Binding the MGMT family protein from a Leptospiraceae bacterium poses a problem of mixed chemistry. At the site considered here, a helical stretch sets leucine and isoleucine among positively charged side chains, while the neighboring loops present an aspartate, an arginine and another isoleucine. A binder has to cover the greasy parts without leaving the charges poorly partnered.

The target sequence is: MSADRQSLNNANDLRNRIVQCIKSIPAGRVASYGQIAKMAGHPRAARQVARVLRQSGRSENLPWHRIINSGGRISLPGRGQIDSPYARQKSLLIKEGIKFDATDRVDFKQFGVRRIRRADMSSKASRKR

The starting binder, a nanobody of 122 residues, is: QVQLQESGGGLVQAGGSLRLSCAASGNINPASIMGWYRQAPGKERELVAGINYVGLTNYADSVKGRFTISRDNAKNTVYLQMNSLKPEDTAVYYCAVKRRDLGPNGGPKTYWGQGTQVTVSS

This is the structural model for those sequences.
């Protein structure tokens, strides 16, 4: 009972942290799979983020469309096709105001999620006054 | 649920034009595909044209160059401009919305209008 139950509890804890991190992405922002893994406290768990999206994206109504690869691109297939996973993700992002460049890349500097740590950066800037 | 209200069908002479409209109400998400299908007596319902939220289109080969699909996302309305009509275009035209679950593996659910008759006389 104890070892198997502990392993299930640990897996659920990681999954729940990943879910919460995904839910925290506001409309009009994107994050990479690796960024979500890092925010969840497991920076090498990008594949786990993808697994959580496949297993729980629909049932938990996750904003799965706000997650793209580290190159700023949609990883799903069917670019240029009217009814494809690629087209569906792109449509959802454009509705939220995301812009794609001529090579179908999203600029993380403009559209990447921001962390609460901006208050810390403001504090450091205020020190010089 | 999605409800569809079609308009614009009728009788027209060969070579003429018609414009179909379809207003969709209910929960339409940006992943939805809007389009037109048609069914002539004794034939299978076939795709005429489709359009997604970002304006990518597809057309049946038999209507390319003659028909133009367009979409007003703010009104959830799709239009079909039908030019150079032929007697072979005679059919009931159905508005369709293919809505998908928002997950990456979501499957489609298709909602249909009641249909509007288009009759092209020779």
């Amino acid at each position: 009972m104890s070892a198997d139950r502990q392993s299930l509890n640990n897996a659920n804890d990681l999954r729940n942290r990943i879910v919460q991190c995904i839910k925290s992405i506001p409309a009009g922002r994107v994050a990479s799979y690796g960024q979500i893994a890092k925010m969840a406290g497991h920076p090498r768990a990008a594949r786990q983020v993808a697994r959580v999206l496949r297993q729980s994206g629909r049932s938990e109504n996750l904003p799965w469309h706000r997650i793209i690869n580290s190159g700023g691109r949609i990883s799903l297939p069917g670019r240029g096709q009217i009814d494809s996973p690629y087209a569906r993700q792109k449509s959802l992002l454009i509705k939220e105001g995301i812009k794609f460049d001529a090579t179908d890349r999203v600029d993380f500097k403009q559209f990447g999620v921001r962390r609460i740590r901006r208050a810390d950066m403001s504090s450091k800037a205020s020190r010089k006054r | 649920q999605v409800q569809l209200q079609e308009s614009g069908g009728g009788l027209v002479q060969a070579g003429g034009s018609l414009r179909l409209s379809c207003a969709a109400s209910g929960n339409i998400n940006p992943a939805s595909i809007m389009g037109w299908y048609r069914q002539a007596p004794g034939k299978e319902r076939e795709l005429v044209a489709g359009i997604n939220y970002v304006g990518l289109t597809n057309y049946a080969d038999s209507v390319k160059g003659r028909f133009t699909i367009s979409r007003d996302n703010a009104k959830n309305t799709v239009y079909l401009q039908m030019n150079s009509l032929k007697p072979e275009d005679t059919a009931v035209y159905y508005c369709a919305v293919k809505r998908r679950d928002l997950g990456p593996n979501g499957g489609p659910k298709t909602y249909w209008g009641q249909g509007t008759q288009v009759t092209v006389s020779s």

Residues are numbered sequentially along each chain, not by an antibody scheme, and CDR1, CDR2 and CDR3 are the nanobody's binding loops. All structures and outcomes here are computed, and no experiment backs them. Each design makes one replacement in the best design so far and is compared with it.

## Phenylalanine at 53

Changing tyrosine 53 to phenylalanine in the binder's CDR2 is predicted to be tolerated, with no real gain or loss. Tyr53 rests against Ser91 and Lys95 on the target helix, and Phe53 does the same. The two differ only by a hydroxyl, which suggests that the ring supplies the useful contact. The starting design stays in place.

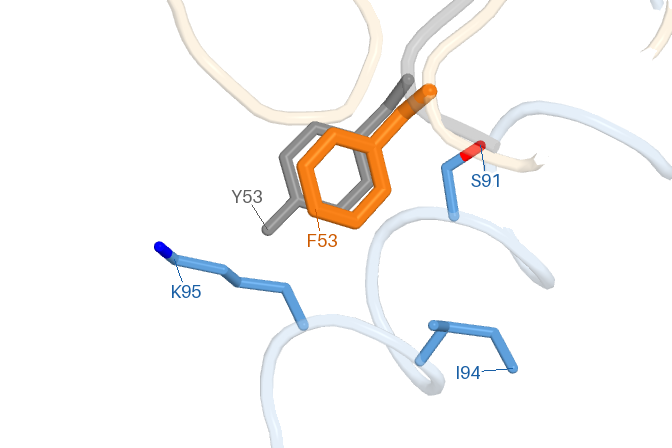
Tyrosine 53 to phenylalanine near Ser91, Ile94 and Lys95, with the old side chain in gray, the new one in orange and target residues in blue. Each close-up shows one of several predicted models, with close polar atoms joined by dashes; the text goes by what most predictions agree on, which may be fewer bonds.

## Phenylalanine at 102

In CDR3, leucine 102 to phenylalanine is expected to leave affinity about the same. Leu102 touches the target's Leu92 and forms a backbone hydrogen bond to its Trp64. Phe102 keeps the nonpolar contact but loses the hydrogen bond, apparently at little net cost. Leucine is retained.

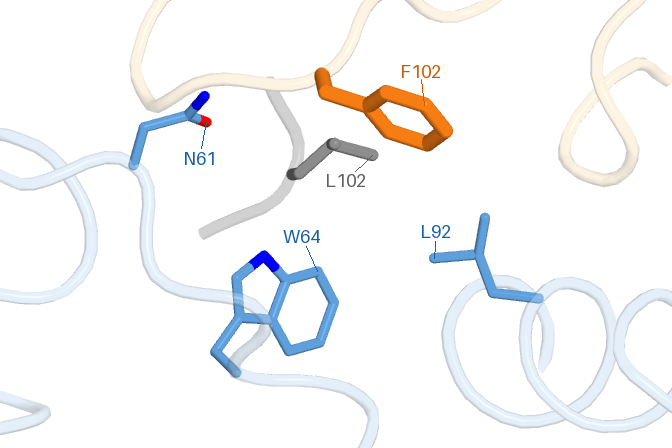
Leucine 102 to phenylalanine, with the target's Asn61, Trp64 and Leu92.

## Tyrosine at 58

Asparagine 58 to tyrosine is predicted to weaken binding. The binder's Asn58 sits against Ile82 in a target loop, whereas Tyr58 only grazes it. An aromatic ring might seem a natural partner for isoleucine, but this one may be too bulky to settle where the short amide does. Asn58 stays.

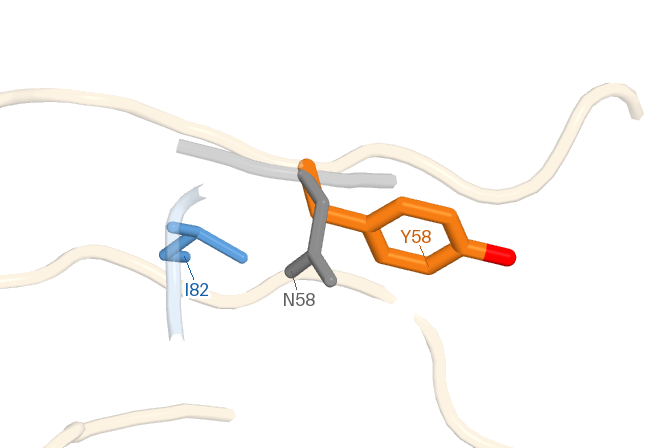
Asparagine 58 to tyrosine beside the target's Ile82.

## Glutamine at 53

The replacement of tyrosine 53 with glutamine is predicted to be damaging. Tyrosine lies against the target's Ser91 and Lys95, but with glutamine the complex cannot be modelled reliably enough to describe new contacts. Since phenylalanine serves here, a plausible reading is that a flexible polar chain cannot stand in for the flat ring. Tyrosine is kept.

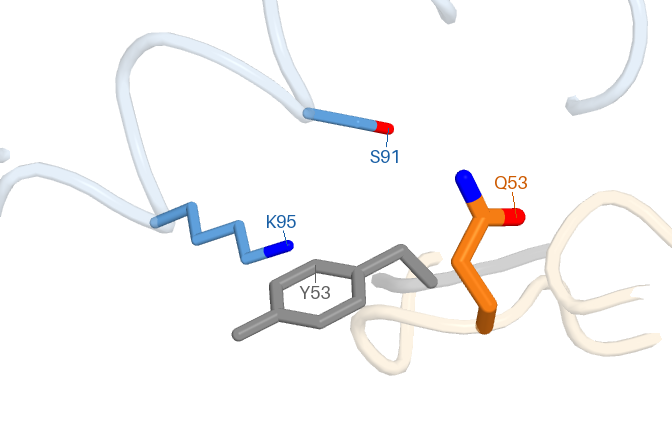
Tyrosine 53 to glutamine, shown with the target's Ser91 and Lys95.

## Asparagine at 102

Leucine 102 to asparagine makes little difference to predicted binding. Both the contact with the target's Leu92 and the backbone hydrogen bond to Trp64 disappear, and Asn102 merely brushes the target's Arg58 and Trp64. With aromatic and small polar side chains both accepted, this position probably carries little of the interface. The replacement is not adopted.

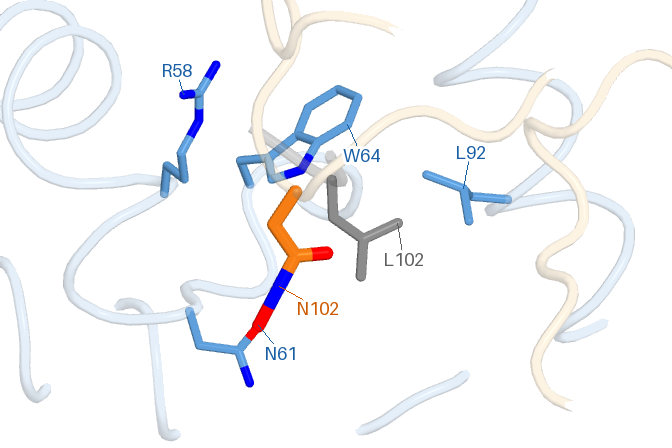
Leucine 102 to asparagine among the target's Arg58, Asn61, Trp64 and Leu92.

## Asparagine at 57

Back in CDR2, threonine 57 to asparagine is predicted to be tolerated without improving anything. Old and new side chains alike make only glancing contact with the target's Ile82, so trading one small polar group for another probably has little to act on. Thr57 remains.

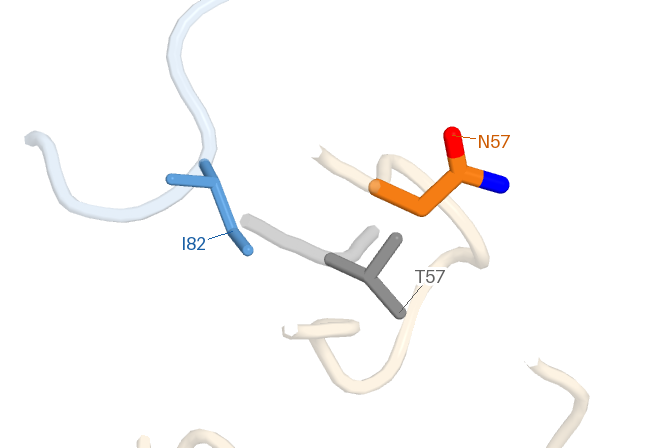
Threonine 57 to asparagine near the target's Ile82.

## Valine at 30

Expected affinity holds steady when CDR1 changes from proline 30 to valine. Pro30 nestles against Ser91, Leu92 and Lys95 of the target helix, and Val30 meets the same residues. Both are compact and nonpolar, which suggests that this character matters more than proline's rigid ring. The starting design is still the best so far.

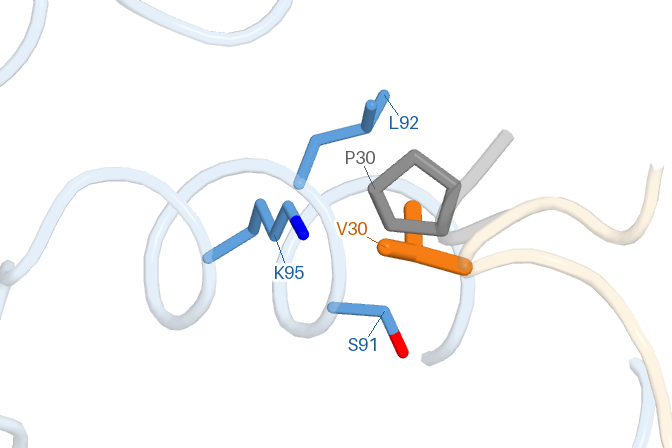
Proline 30 to valine against the target's Ser91, Leu92 and Lys95.

## Tyrosine at 100

Arginine 100 to tyrosine, in CDR3, is predicted to strengthen binding. Arg100 forms a salt bridge with the target's Asp83, but it also presses against the target's Arg88, bringing like charges together. Tyr100 lies against both residues and hydrogen bonds to each. Nearby, the binder's Leu56 picks up contact with Ile82.

The likely benefit is that a neutral side chain, whose hydroxyl can donate and accept hydrogen bonds, suits both charges without repelling either. Asp83 also has another salt bridge partner in the binder's Lys98. This becomes the best design so far, and Tyr100 is carried forward.

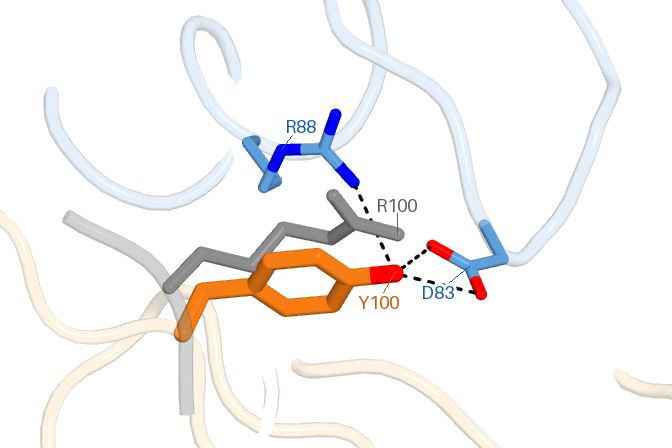
Arginine 100 to tyrosine, with the target's Asp83 and Arg88.

## Tyrosine at 103

Glycine 103 to tyrosine is predicted to be neutral. The binder's Gly103 hardly reaches the target's Arg58, while Tyr103 spreads across target residues Gly57, Arg58, Asn61, Leu62 and Trp64. It hydrogen bonds to Asn61 and to the backbones of Asn61 and Leu62, and the binder's Leu102 regains its backbone bond to Trp64. These contacts do not explain why the outcome is flat, a reminder that more contact need not mean a better design. Glycine stays.

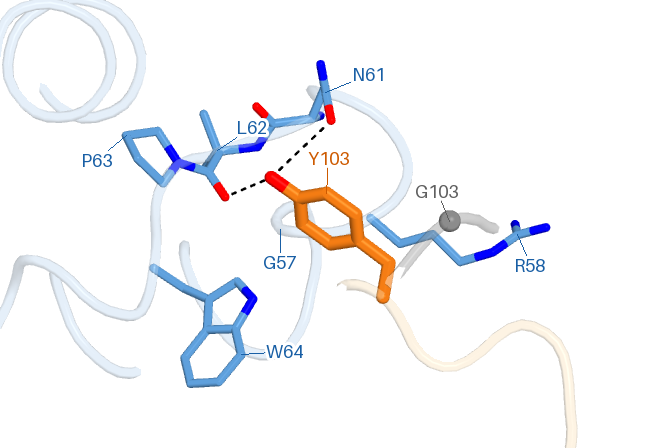
Glycine 103 to tyrosine, with the old binder laid onto the new pose and the target's Gly57, Arg58, Asn61, Leu62, Pro63 and Trp64 drawn.

## Threonine at 105

No appreciable change in affinity is expected from asparagine 105 to threonine. Neither side chain makes lasting contact with the target from this part of CDR3, which fits the outcome. Asn105 is kept.

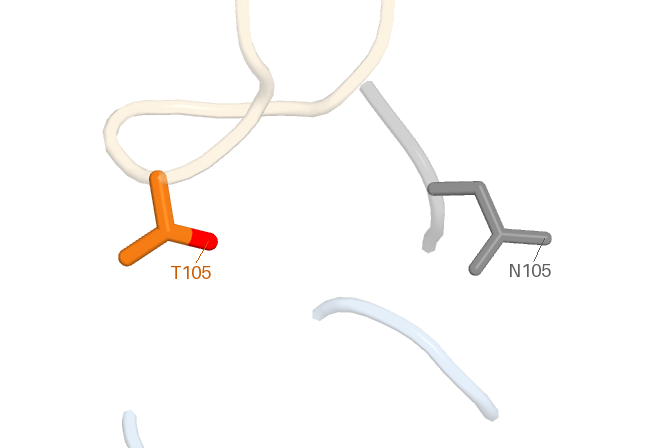
Asparagine 105 to threonine, with the old binder laid onto the new pose and no target residue close enough to draw.

## Lysine at 57

Threonine 57 to lysine is predicted to be tolerated, with no advantage. Like threonine and asparagine, the long, charged lysine only skims the target's Ile82. The binder's position 57 seems too peripheral for these differences to count, and threonine remains.

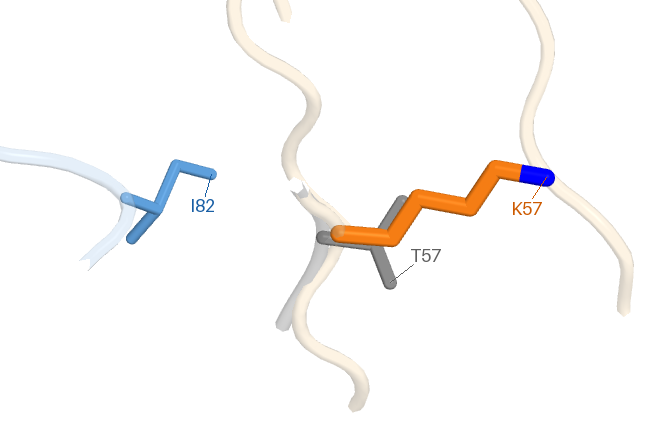
Threonine 57 to lysine near the target's Ile82.

## Aspartate at 31

In CDR1, alanine 31 to aspartate is expected to reduce affinity. Ala31 touches the target's Arg88, and so does Asp31, but no salt bridge appears despite the opposite charges. The carboxylate may give up its surrounding water without finding the geometry that would repay the cost. The replacement is dropped.

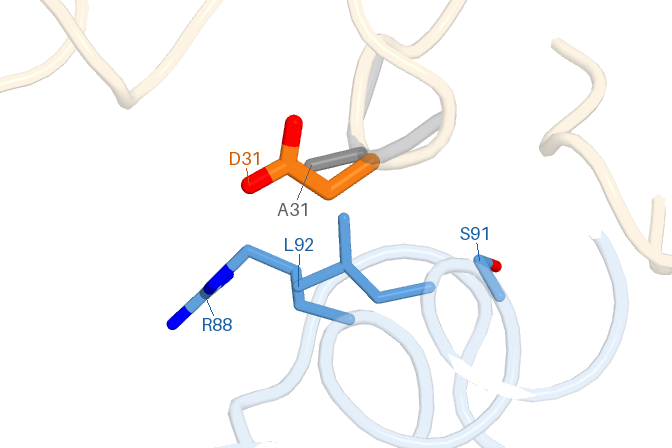
Alanine 31 to aspartate beside the target's Arg88, Ser91 and Leu92.

## Tryptophan at 53

Tyrosine 53 to tryptophan is predicted to weaken binding. Trp53 still meets the target's Ser91 and Lys95, but the neighboring binder residue Val54 loses its contact with the target's Lys90. The larger ring system may nudge CDR2 out of place. Taken with phenylalanine and glutamine, this points to a preference for a single aromatic ring, and Tyr53 stays.

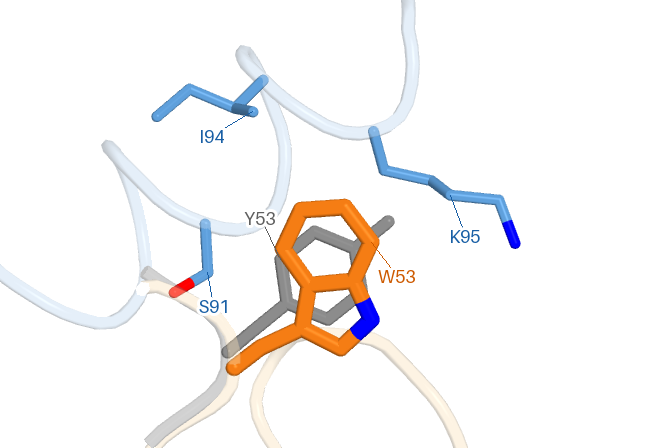
Tyrosine 53 to tryptophan, with the target's Ser91, Ile94 and Lys95.

## Threonine at 30

Changing proline 30 to threonine is predicted to be severely damaging. Thr30 keeps proline's contacts with the target's Ser91 and Lys95 but loses Leu92, and the binder's Val54 comes away from Lys90. Threonine has nearly the shape of valine, which is tolerated in the earlier Arg100 background, but carries a hydroxyl in place of a methyl. That polar group may be unwelcome beside Leu92. Proline is retained.

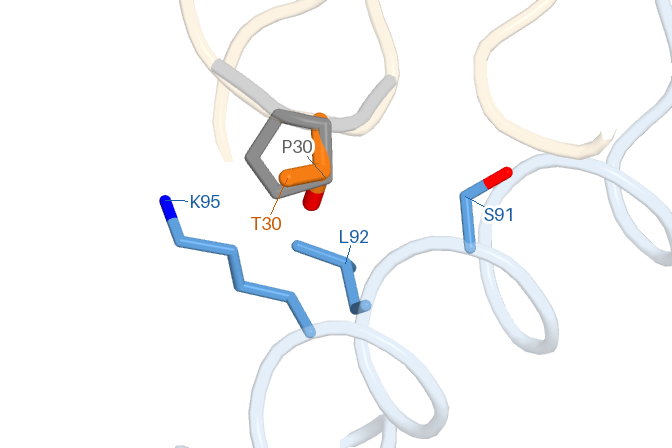
Proline 30 to threonine against the target's Ser91, Leu92 and Lys95.

## Threonine at 31

Alanine 31 to threonine is expected to enhance affinity. Thr31 preserves alanine's contact with the target's Arg88 and also reaches Leu92. Its short, branched side chain probably fills space that alanine leaves open, without the charge that aspartate brings. Thr31 is carried forward alongside Tyr100.

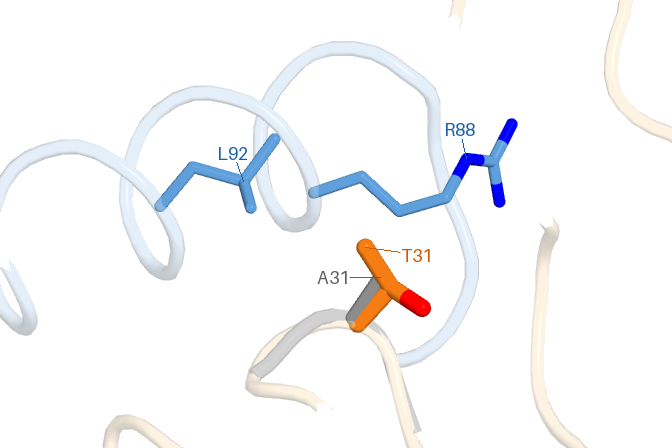
Alanine 31 to threonine, with the target's Arg88 and Leu92.

## What the target asks of a binder

The best design overall combines arginine 100 to tyrosine with alanine 31 to threonine. It is predicted to bind much better than the starting nanobody, although its modelled interface is only moderately confident.

Its sequence is: QVQLQESGGGLVQAGGSLRLSCAASGNINPTSIMGWYRQAPGKERELVAGINYVGLTNYADSVKGRFTISRDNAKNTVYLQMNSLKPEDTAVYYCAVKRYDLGPNGGPKTYWGQGTQVTVSS

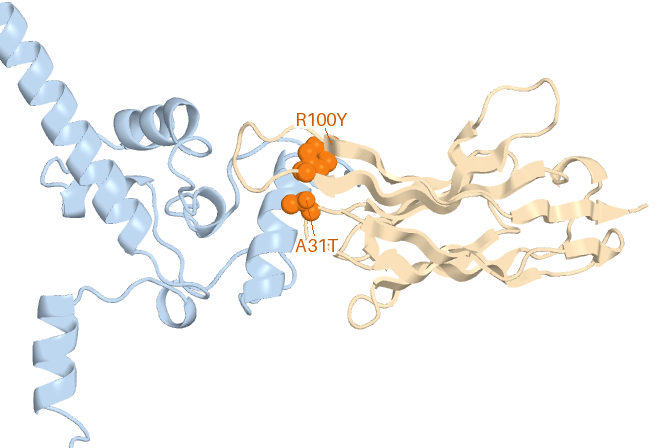
The whole final complex, with the target in pale blue, the binder in pale orange and the side chains that differ from the start as orange spheres.

Along the target helix, the predictions favor a close fit from CDR1 and CDR2. Binder position 30 needs a compact nonpolar residue, proline or valine, against Ser91, Leu92 and Lys95, and position 31 does best with threonine spanning Arg88 and Leu92. Position 53 prefers tyrosine or phenylalanine over Ser91 and Lys95, with Val54 next to it covering Lys90, Ser91 and Ile94.

At the target's Asp83 and Arg88, the predictions favor a neutral hydrogen bonding ring at binder position 100, with Lys98 supplying the salt bridge. The target's Ile82 is held by the binder's Ile33, Asn52 and Asn58, though only the last of these is tested. Binder positions 57, 102, 103 and 105 accept the replacements tried but gain nothing from them, and the starting salt bridge from the binder's Asp101 to the target's Arg58 is absent from the final interface.

The choices to avoid, on these predictions, are threonine at 30 above all, aspartate at 31, glutamine or tryptophan at 53, tyrosine at 58, and arginine at 100, where its charge sits next to that of the target's Arg88.